Nanobody Mutations Against a RelE/ParE Family Toxin: Questions and Predictions

The target is a bacterial type II toxin-antitoxin system toxin of the RelE/ParE family.

Target sequence, numbered from its first residue: MVGPGYEVEFRPEAQRDLAAQDKRVAQLVIDRIRWLAEHFDEIRPEPLRGRAWRGVFKLRAGAYRVLYTVSRERRIVSVHRVGHRKDIYRAG

Starting nanobody, the first parent, numbered the same way: QVQLVETGGGLVQPGGSLRLSCTASGFTFSGSLMTWYRQAPGKQRELVAVITSRGEPINYTDSVRGRFTISRDNTKNMVYLQMNSLKPEDTAVYYCNVLFRSSWGQGTQVTVSS

Predicted structure:
Amino acid sequence: MVGPGYEVEFRPEAQRDLAAQDKRVAQLVIDRIRWLAEHFDEIRPEPLRGRAWRGVFKLRAGAYRVLYTVSRERRIVSVHRVGHRKDIYRAG
Amino acid sequence: QVQLVETGGGLVQPGGSLRLSCTASGFTFSGSLMTWYRQAPGKQRELVAVITSRGEPINYTDSVRGRFTISRDNTKNMVYLQMNSLKPEDTAVYYCNVLFRSSWGQGTQVTVSS
Repeated sequence: MVGPGYEVEFRPEAQRDLAAQDKRVAQLVIDRIRWLAEHFDEIRPEPLRGRAWRGVFKLRAGAYRVLYTVSRERRIVSVHRVGHRKDIYRAG
Repeated sequence: QVQLVETGGGLVQPGGSLRLSCTASGFTFSGSLMTWYRQAPGKQRELVAVITSRGEPINYTDSVRGRFTISRDNTKNMVYLQMNSLKPEDTAVYYCNVLFRSSWGQGTQVTVSS
């Protein structure tokens, strides 16, 4: 058991995104998010560029991306979107 | 406070079926991804299945694919796990939870034995 890991919440859009993936992609994404939450204190989050994306980070899962924000005070990772790298930045 | 109570476990012969139930309270159930996990003796807890807030199931572990079905009833704040074609290797304590939440209930024991 990892000690003080981060909690994870999913915004409605992220849940819909995840449900739209086939099972193999969904499993890959879930595994990567679990890893992120368990190890967040040990990693360097990868921020997105641009004013519209301020405070938003990406997590890579193969050809897919997870867009998230984090509250270090509350120790919560909030998942906003999940999608293929070529499509995910168009969601608005 | 979040409370999750698992029921429906028991002793069953190989090939049998069981339906587990999970009653949830203390949070917005209809907005949460819900899960079943299991922990066999001497092993780490493993994710079995995930269901979205809209009731779209995702079977995570290959060893239960085609045999177990996760479902939910948002009007009753319930999550279910229908387990068919049970095998001795399914013997474990089964837990429901919100996906990635780190606190656990007591679980319900499933024992598959001839």

Every structure here is a computed model and every effect on binding an estimate drawn from such models; none has been tested by experiment.

Does the Gly31→Thr/Asn59→Thr mutation make the parent a weaker binder of the target?

Prediction: Not weaker; stronger, by a plain margin, so this mutant is the new parent. Position 31 is in CDR1, where Gly31 only grazes the target's Gln15; Thr31 makes a backbone hydrogen bond to it. Position 59, at the end of CDR2, has slight contact with the target's Lys23 and Gln27, and Thr59 adds a light touch on Ile30. The new backbone bond may help, but the two mutations arrive together and neither can be credited alone.

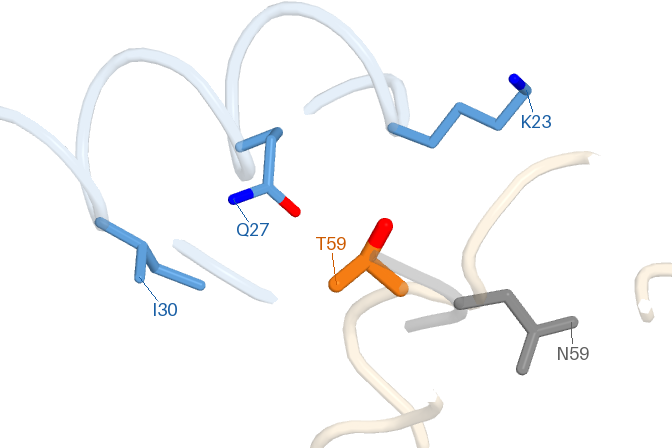
Close-up of Asn59→Thr, with the old side chain gray, the new one orange, and the target's Lys23, Gln27 and Ile30 blue. Only one of the repeated predictions is pictured each time, with dashes for its possible hydrogen bonds; the description keeps to bonds found in a majority of the models.

Is the Leu33→Phe/Arg54→Glu mutant expected to lose affinity for the target?

Prediction: Yes, a large loss is expected, and the parent stays. In the parent, Leu33 of CDR1 packs against the target's Phe10 and Gln15, while Arg54 of CDR2 makes only slight contact with Gln15. The mutant has no reliable modelled pose, so its contacts cannot be read. Phe is bulkier than Leu and may not fit the same space, but Arg54 also changes from positive to negative, and the pair cannot be separated.

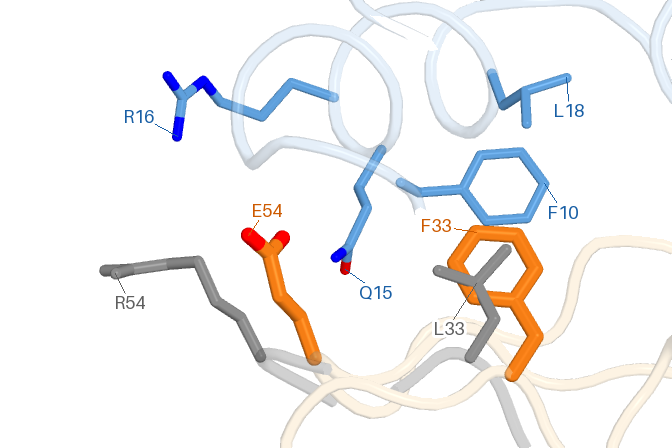
Close-up of Leu33→Phe and Arg54→Glu, with the target's Phe10, Gln15, Arg16 and Leu18.

Does Thr59→Val reduce the binder's predicted affinity for the target?

Prediction: No, it leaves it about the same, and the parent keeps Thr59. Val59 packs more firmly than Thr59, against the target's Ala26, Gln27 and Ile30, and the backbone of the binder's Pro57 gains a hydrogen bond to Lys23. Meanwhile the binder's Thr52 no longer packs on Gln15, and Arg65 no longer sits near the like-charged Lys23. The nonpolar side chain suits Ala26 and Ile30, but its gain is probably offset by the lost Thr52 contact.

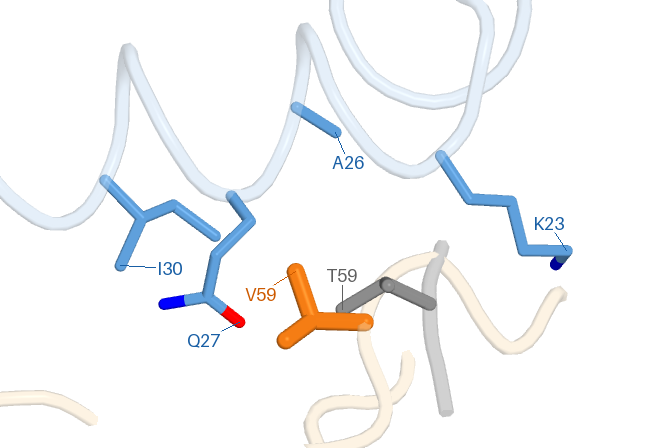
Close-up of Thr59→Val, with the target's Lys23, Ala26, Gln27 and Ile30.

Does the Thr52→Asn mutation make the parent a weaker binder of the target?

Prediction: Yes, a far weaker binder, so the parent is unchanged. Thr52, in CDR2, packs against the target's Gln15. With Asn52 the model settles on no dependable pose, leaving no new contacts to compare. This is a single mutation, so the predicted loss belongs to it. Asn is more polar than Thr and lacks its methyl group, which perhaps makes it a poorer packing partner here.

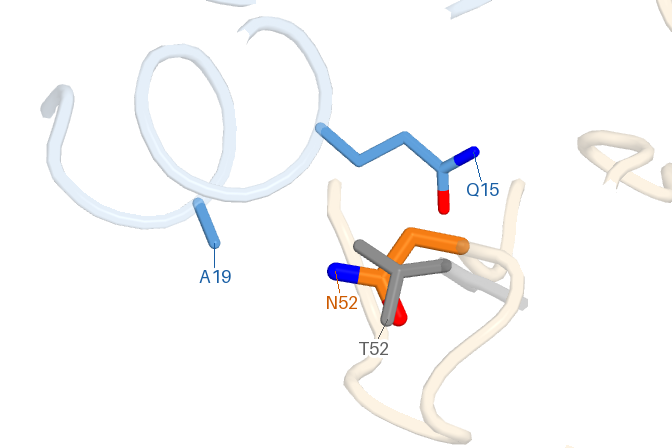
Close-up of Thr52→Asn, with the target's Gln15 and Ala19.

Is the Arg54→Asp/Leu99→Met mutant expected to lose affinity for the target?

Prediction: Yes, affinity is expected to drop, though not drastically, and the parent stays. Leu99, in CDR3, packs on the target's Phe10; Met99 keeps that contact and adds Ile30. In CDR2, Arg54 makes light contact with Gln15, whereas Asp54 has no lasting contact with the target. Arg65 also moves out of range of the like-charged Lys23. The extra Met contact does not rescue the mutant, so the shorter, negatively charged Asp54 may be the costly part, but the pair leaves this unproven.

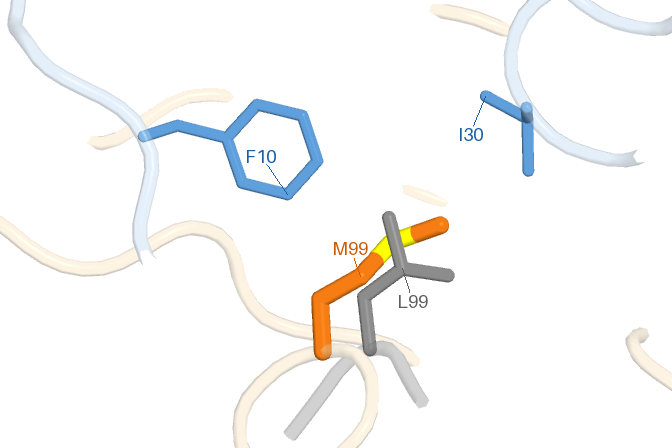
Close-up of Leu99→Met, with the target's Phe10 and Ile30.

Does Thr31→Gly/Ser53→Tyr reduce the binder's predicted affinity for the target?

Prediction: No, it raises it plainly, and this mutant becomes the parent. Gly31 returns to CDR1 and still makes the backbone hydrogen bond to the target's Gln15. In CDR2, Ser53 has a backbone hydrogen bond and a further hydrogen bond to Gln15. Tyr53 keeps the backbone bond, packs on Pro12 and Gln15, and hydrogen-bonds to Arg16. Elsewhere, the binder's Arg54 now packs on Arg16 and Ser102 hydrogen-bonds to Glu7. Tyr's large aromatic ring and polar hydroxyl plausibly suit this mixed surface, though the two mutations are not separated here.

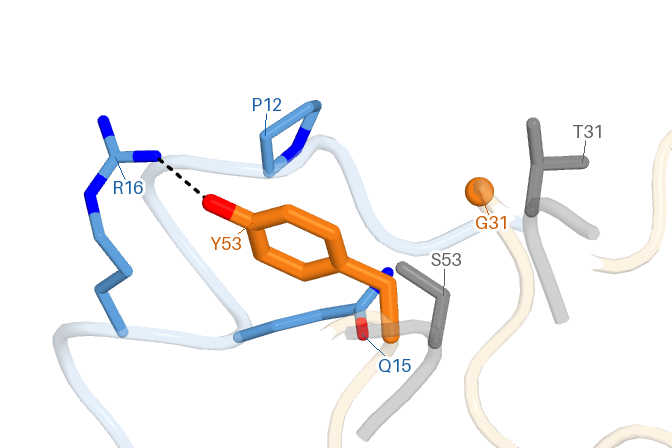
Close-up of Ser53→Tyr and Thr31→Gly, with the target's Pro12, Gln15 and Arg16.

Does the Ser32→Thr/Pro57→Phe mutation make the parent a weaker binder of the target?

Prediction: Yes, a far weaker one, and the parent is kept. Both original residues sit at the margin of the contact: Ser32 of CDR1 brushes the target's Gln15, and Pro57 of CDR2 brushes Lys23. The mutant yields no trustworthy pose. Phe57 is much the larger change in size and may crowd the interface, but Ser32→Thr cannot be ruled out as a contributor.

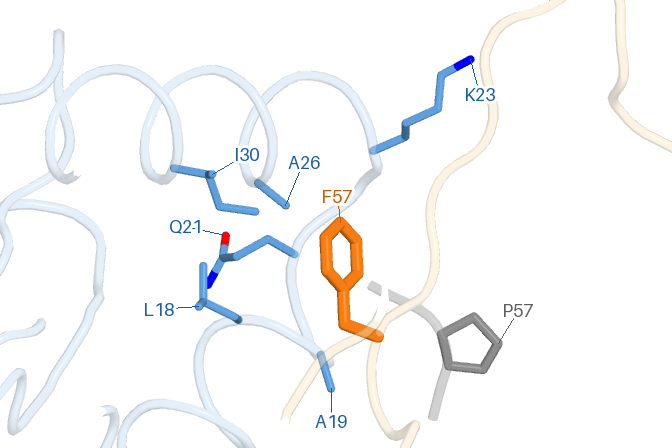
Close-up of Pro57→Phe, with the target's Leu18, Ala19, Gln21, Lys23, Ala26 and Ile30.

Is the Leu33→Arg/Ser102→Val mutant expected to lose affinity for the target?

Prediction: Yes, a large loss is expected, so nothing carries forward. Leu33 packs on the target's Phe10 and Gln15, and Ser102, in CDR3, hydrogen-bonds to Glu7. No reliable pose emerges for the mutant. Arg33 puts a charge where a nonpolar side chain had packed against Phe10, and Val102 has no polar side-chain group to bond with Glu7. Either change could plausibly hurt, and their shares are unknown.

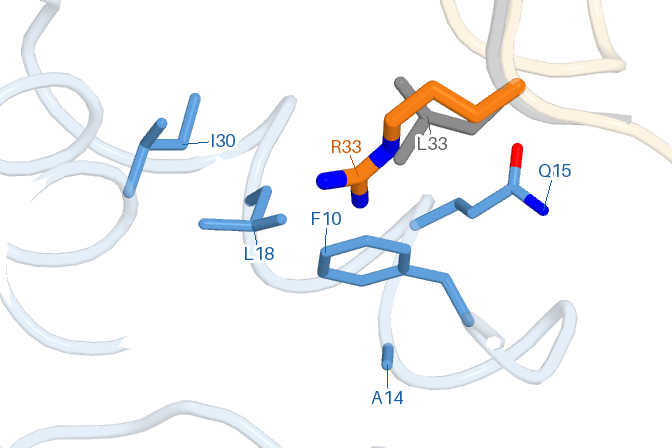
Close-up of Leu33→Arg, the mutant laid onto the parent's pose, with the target's Phe10, Ala14, Gln15, Leu18 and Ile30.

With Tyr53 now in the parent, does Thr52→Asn reduce the binder's predicted affinity for the target?

Prediction: Yes, it reduces it greatly, and Thr52 stays. Thr52 packs on the target's Gln15 in this parent as well, and Asn52 again leaves the model without a dependable pose. The same mutation has the same predicted result in two parents, one with Ser53 and one with Tyr53. The more polar Asn seems unsuited to this spot in both, although without a pose the cause remains an inference.

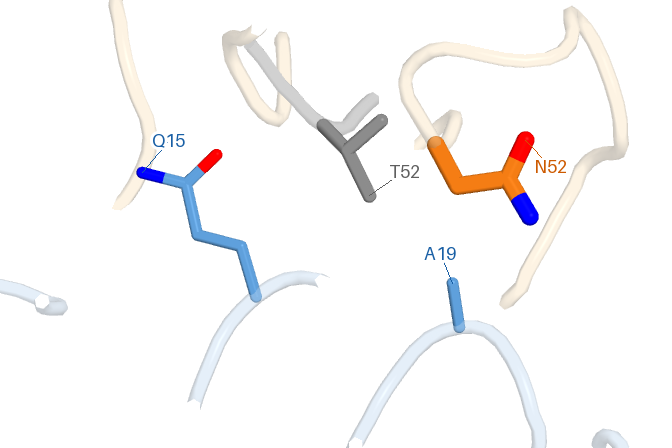
Close-up of Thr52→Asn in the Tyr53 parent, with the target's Gln15 and Ala19.

Does the Tyr53→Phe mutation make the parent a weaker binder of the target?

Prediction: Yes, a far weaker binder, so Tyr53 remains. Phe53 still packs on the target's Pro12 and Gln15 and keeps the backbone hydrogen bond to Gln15. What disappears is the hydrogen bond to Arg16, along with the binder's Ser102 bond to Glu7 in CDR3. Phe is Tyr without the hydroxyl, so this single mutation suggests that the polar group matters and that aromatic packing alone is not enough.

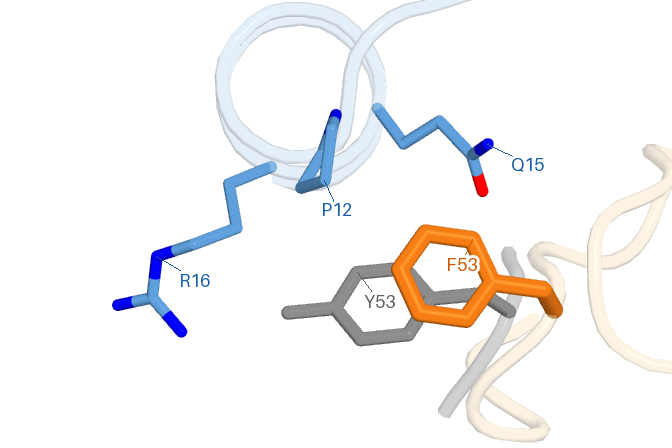
Close-up of Tyr53→Phe, with the target's Pro12, Gln15 and Arg16.

Is the Tyr53→Leu/Pro57→Ala mutant expected to lose affinity for the target?

Prediction: Yes, a large loss is expected, and the parent stands. Leu53 packs on the target's Pro12 and Gln15 and keeps the backbone hydrogen bond to Gln15, but it has no hydrogen bond to Arg16. The binder's Arg54 also stops packing on Arg16. Ala57 loses the slight contact that Pro57 had with Lys23. The missing polar group at position 53 is a likely factor, though Pro57→Ala may add to the loss.

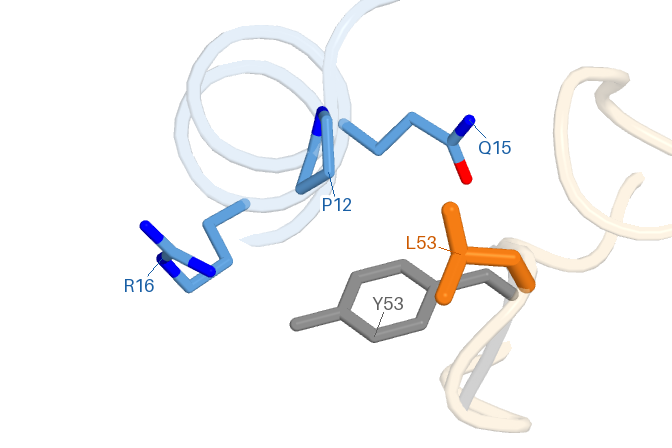
Close-up of Tyr53→Leu, with the target's Pro12, Gln15 and Arg16.

Does Leu33→Ile/Phe100→Trp reduce the binder's predicted affinity for the target?

Prediction: Yes, it reduces it by a large margin, and both original residues stay. Leu33 packs on the target's Phe10 and Gln15. Phe100, in CDR3, packs on a broad patch made of Val8, Phe10, Ile30, Ile33 and Arg34. The mutant has no reliable pose. Trp is larger than Phe and may be too big for this patch, but Ile33 changes the side chain's shape too, so the blame cannot be assigned.

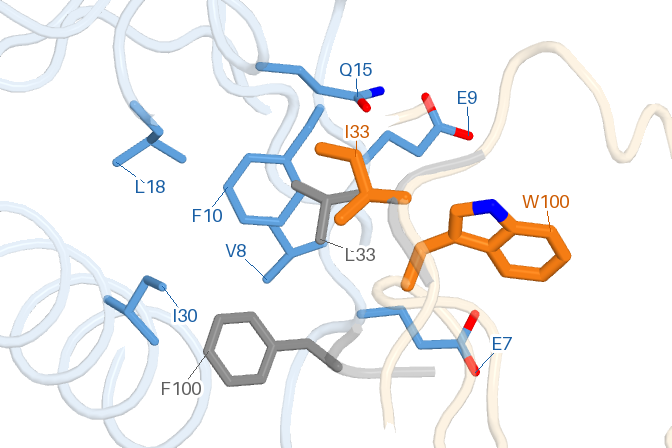
Close-up of Phe100→Trp and Leu33→Ile, the mutant laid onto the parent's pose, with the target's Glu7, Val8, Glu9, Phe10, Gln15, Leu18 and Ile30.

Does the Arg54→Gln mutation make the parent a weaker binder of the target?

Prediction: Yes, a weaker binder, though the drop is not among the large ones; Arg54 stays. Arg54 packs on the target's Arg16 despite their like charges. Gln54 only skims Pro12 and Gln15. Around it, the binder's Tyr53 loses its packing on those same two residues, and Gly31 swaps its backbone bond to Gln15 for one to the backbone of Phe10. Ser30 gains a backbone bond to Gln15. The lost packing probably outweighs the new bonds.

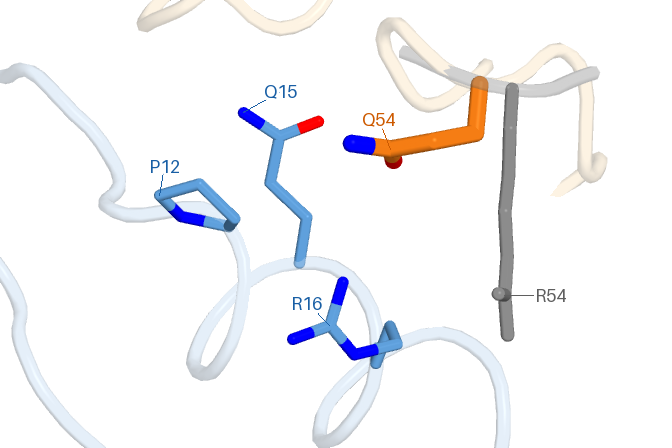
Close-up of Arg54→Gln, with the target's Pro12, Gln15 and Arg16.

Is the Tyr53→Ser mutant expected to lose affinity for the target?

Prediction: Yes, a large loss is expected, and Tyr53 is kept. Ser53 has a backbone hydrogen bond and another hydrogen bond to the target's Gln15, but it gives up the packing on Pro12 and Gln15 and the bond to Arg16. Three other binder contacts also go: Arg54 on Arg16, Ile58 on Ala19, and Ser102 with Glu7. Ser is polar but small, so it probably cannot replace Tyr's packing. As a single mutation, this isolates the predicted value of Tyr53 over Ser53.

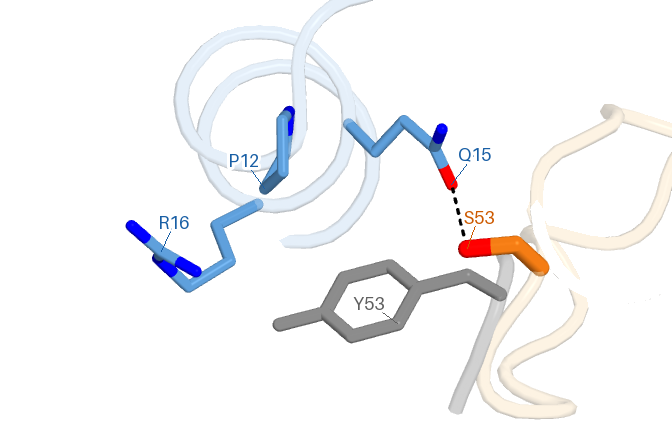
Close-up of Tyr53→Ser, with the target's Pro12, Gln15 and Arg16.

Does Leu33→Met reduce the binder's predicted affinity for the target?

Prediction: No, it raises it plainly, and the Met33 mutant is the new parent. Met33 packs on the same target residues as Leu33, Phe10 and Gln15, while the binder's Ile58 loses its packing on Ala19. These contacts do not explain the gain. Met is also nonpolar, but longer and more flexible, so it may simply fill the space better.

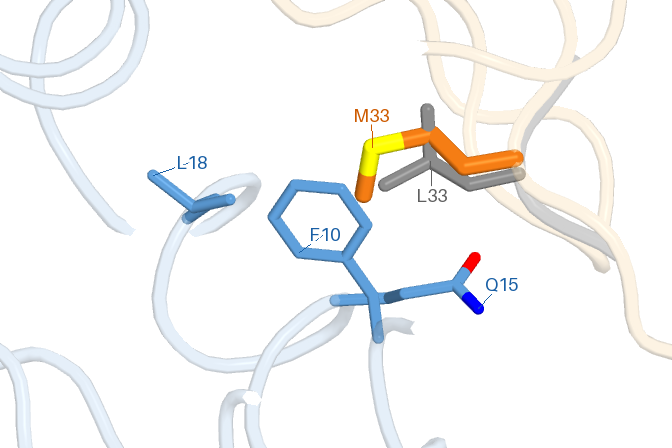
Close-up of Leu33→Met, with the target's Phe10, Gln15 and Leu18.

Does the Met33→Leu/Phe100→Glu mutation make the parent a weaker binder of the target?

Prediction: Yes, a far weaker binder, so the parent keeps Met33 and Phe100. Phe100 packs on the target's Val8, Phe10, Ile30, Ile33 and Arg34, and its backbone bonds to that of Val8. The mutant has no dependable pose. Leu33 was present in earlier parents that did have one, so the negative charge of Glu100 in a largely nonpolar patch is the likelier cause, though the pair does not prove it.

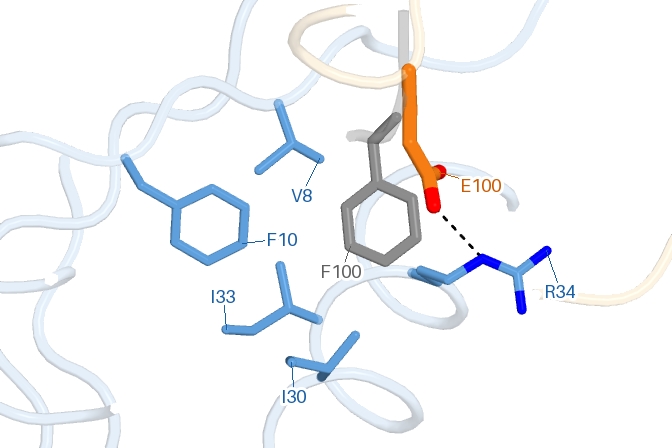
Close-up of Phe100→Glu, with the target's Val8, Phe10, Ile30, Ile33 and Arg34.

The best design overall is therefore the Met33 parent. It differs from the start by Leu33→Met, Ser53→Tyr and Asn59→Thr, with Gly31 back in place, and is predicted to bind far more strongly than the start.

Final nanobody sequence: QVQLVETGGGLVQPGGSLRLSCTASGFTFSGSMMTWYRQAPGKQRELVAVITYRGEPITYTDSVRGRFTISRDNTKNMVYLQMNSLKPEDTAVYYCNVLFRSSWGQGTQVTVSS

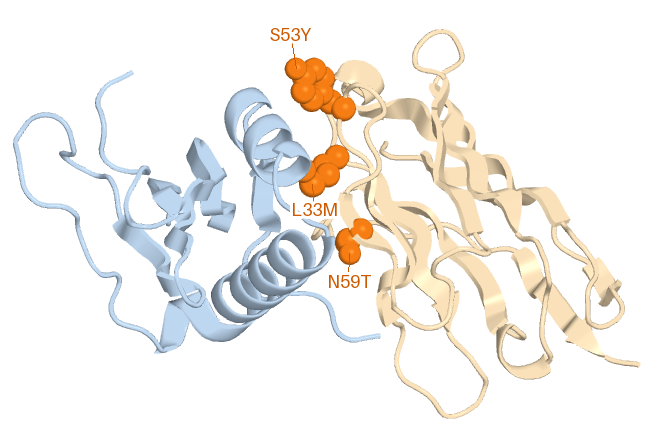
The whole final complex, with the target pale blue, the binder pale orange, and the side chains that differ from the start shown as orange spheres.

What does this target want from a binder? The predictions favor Tyr at position 53, where it meets the target's Pro12, Gln15 and Arg16. It needs both bulk and a polar group: Phe and Ser each fail alone, and Leu fails alongside another mutation. Next to it, they favor Thr52 against Gln15, with Asn to be avoided, and Arg54 near Arg16. Gln54 is worse alone, and Asp54 and Glu54 appear only in weaker pairs.

Position 33 favors a flexible nonpolar side chain facing Phe10, with Met ahead of Leu. Phe, Arg and Ile all appear there in failed pairs, so caution is sensible rather than certain. Position 100 favors Phe on the nonpolar patch around Val8, Phe10, Ile30 and Ile33; the larger Trp and the charged Glu both sit in failed pairs. At position 59, Thr and Val are predicted to be about equal.

Pro57 and Ser102 are best left alone for now, since their replacements were tried only in losing pairs. In the final model, Arg101 also forms a salt bridge with the target's Glu7, a sensible contact to keep, though no mutation tests it.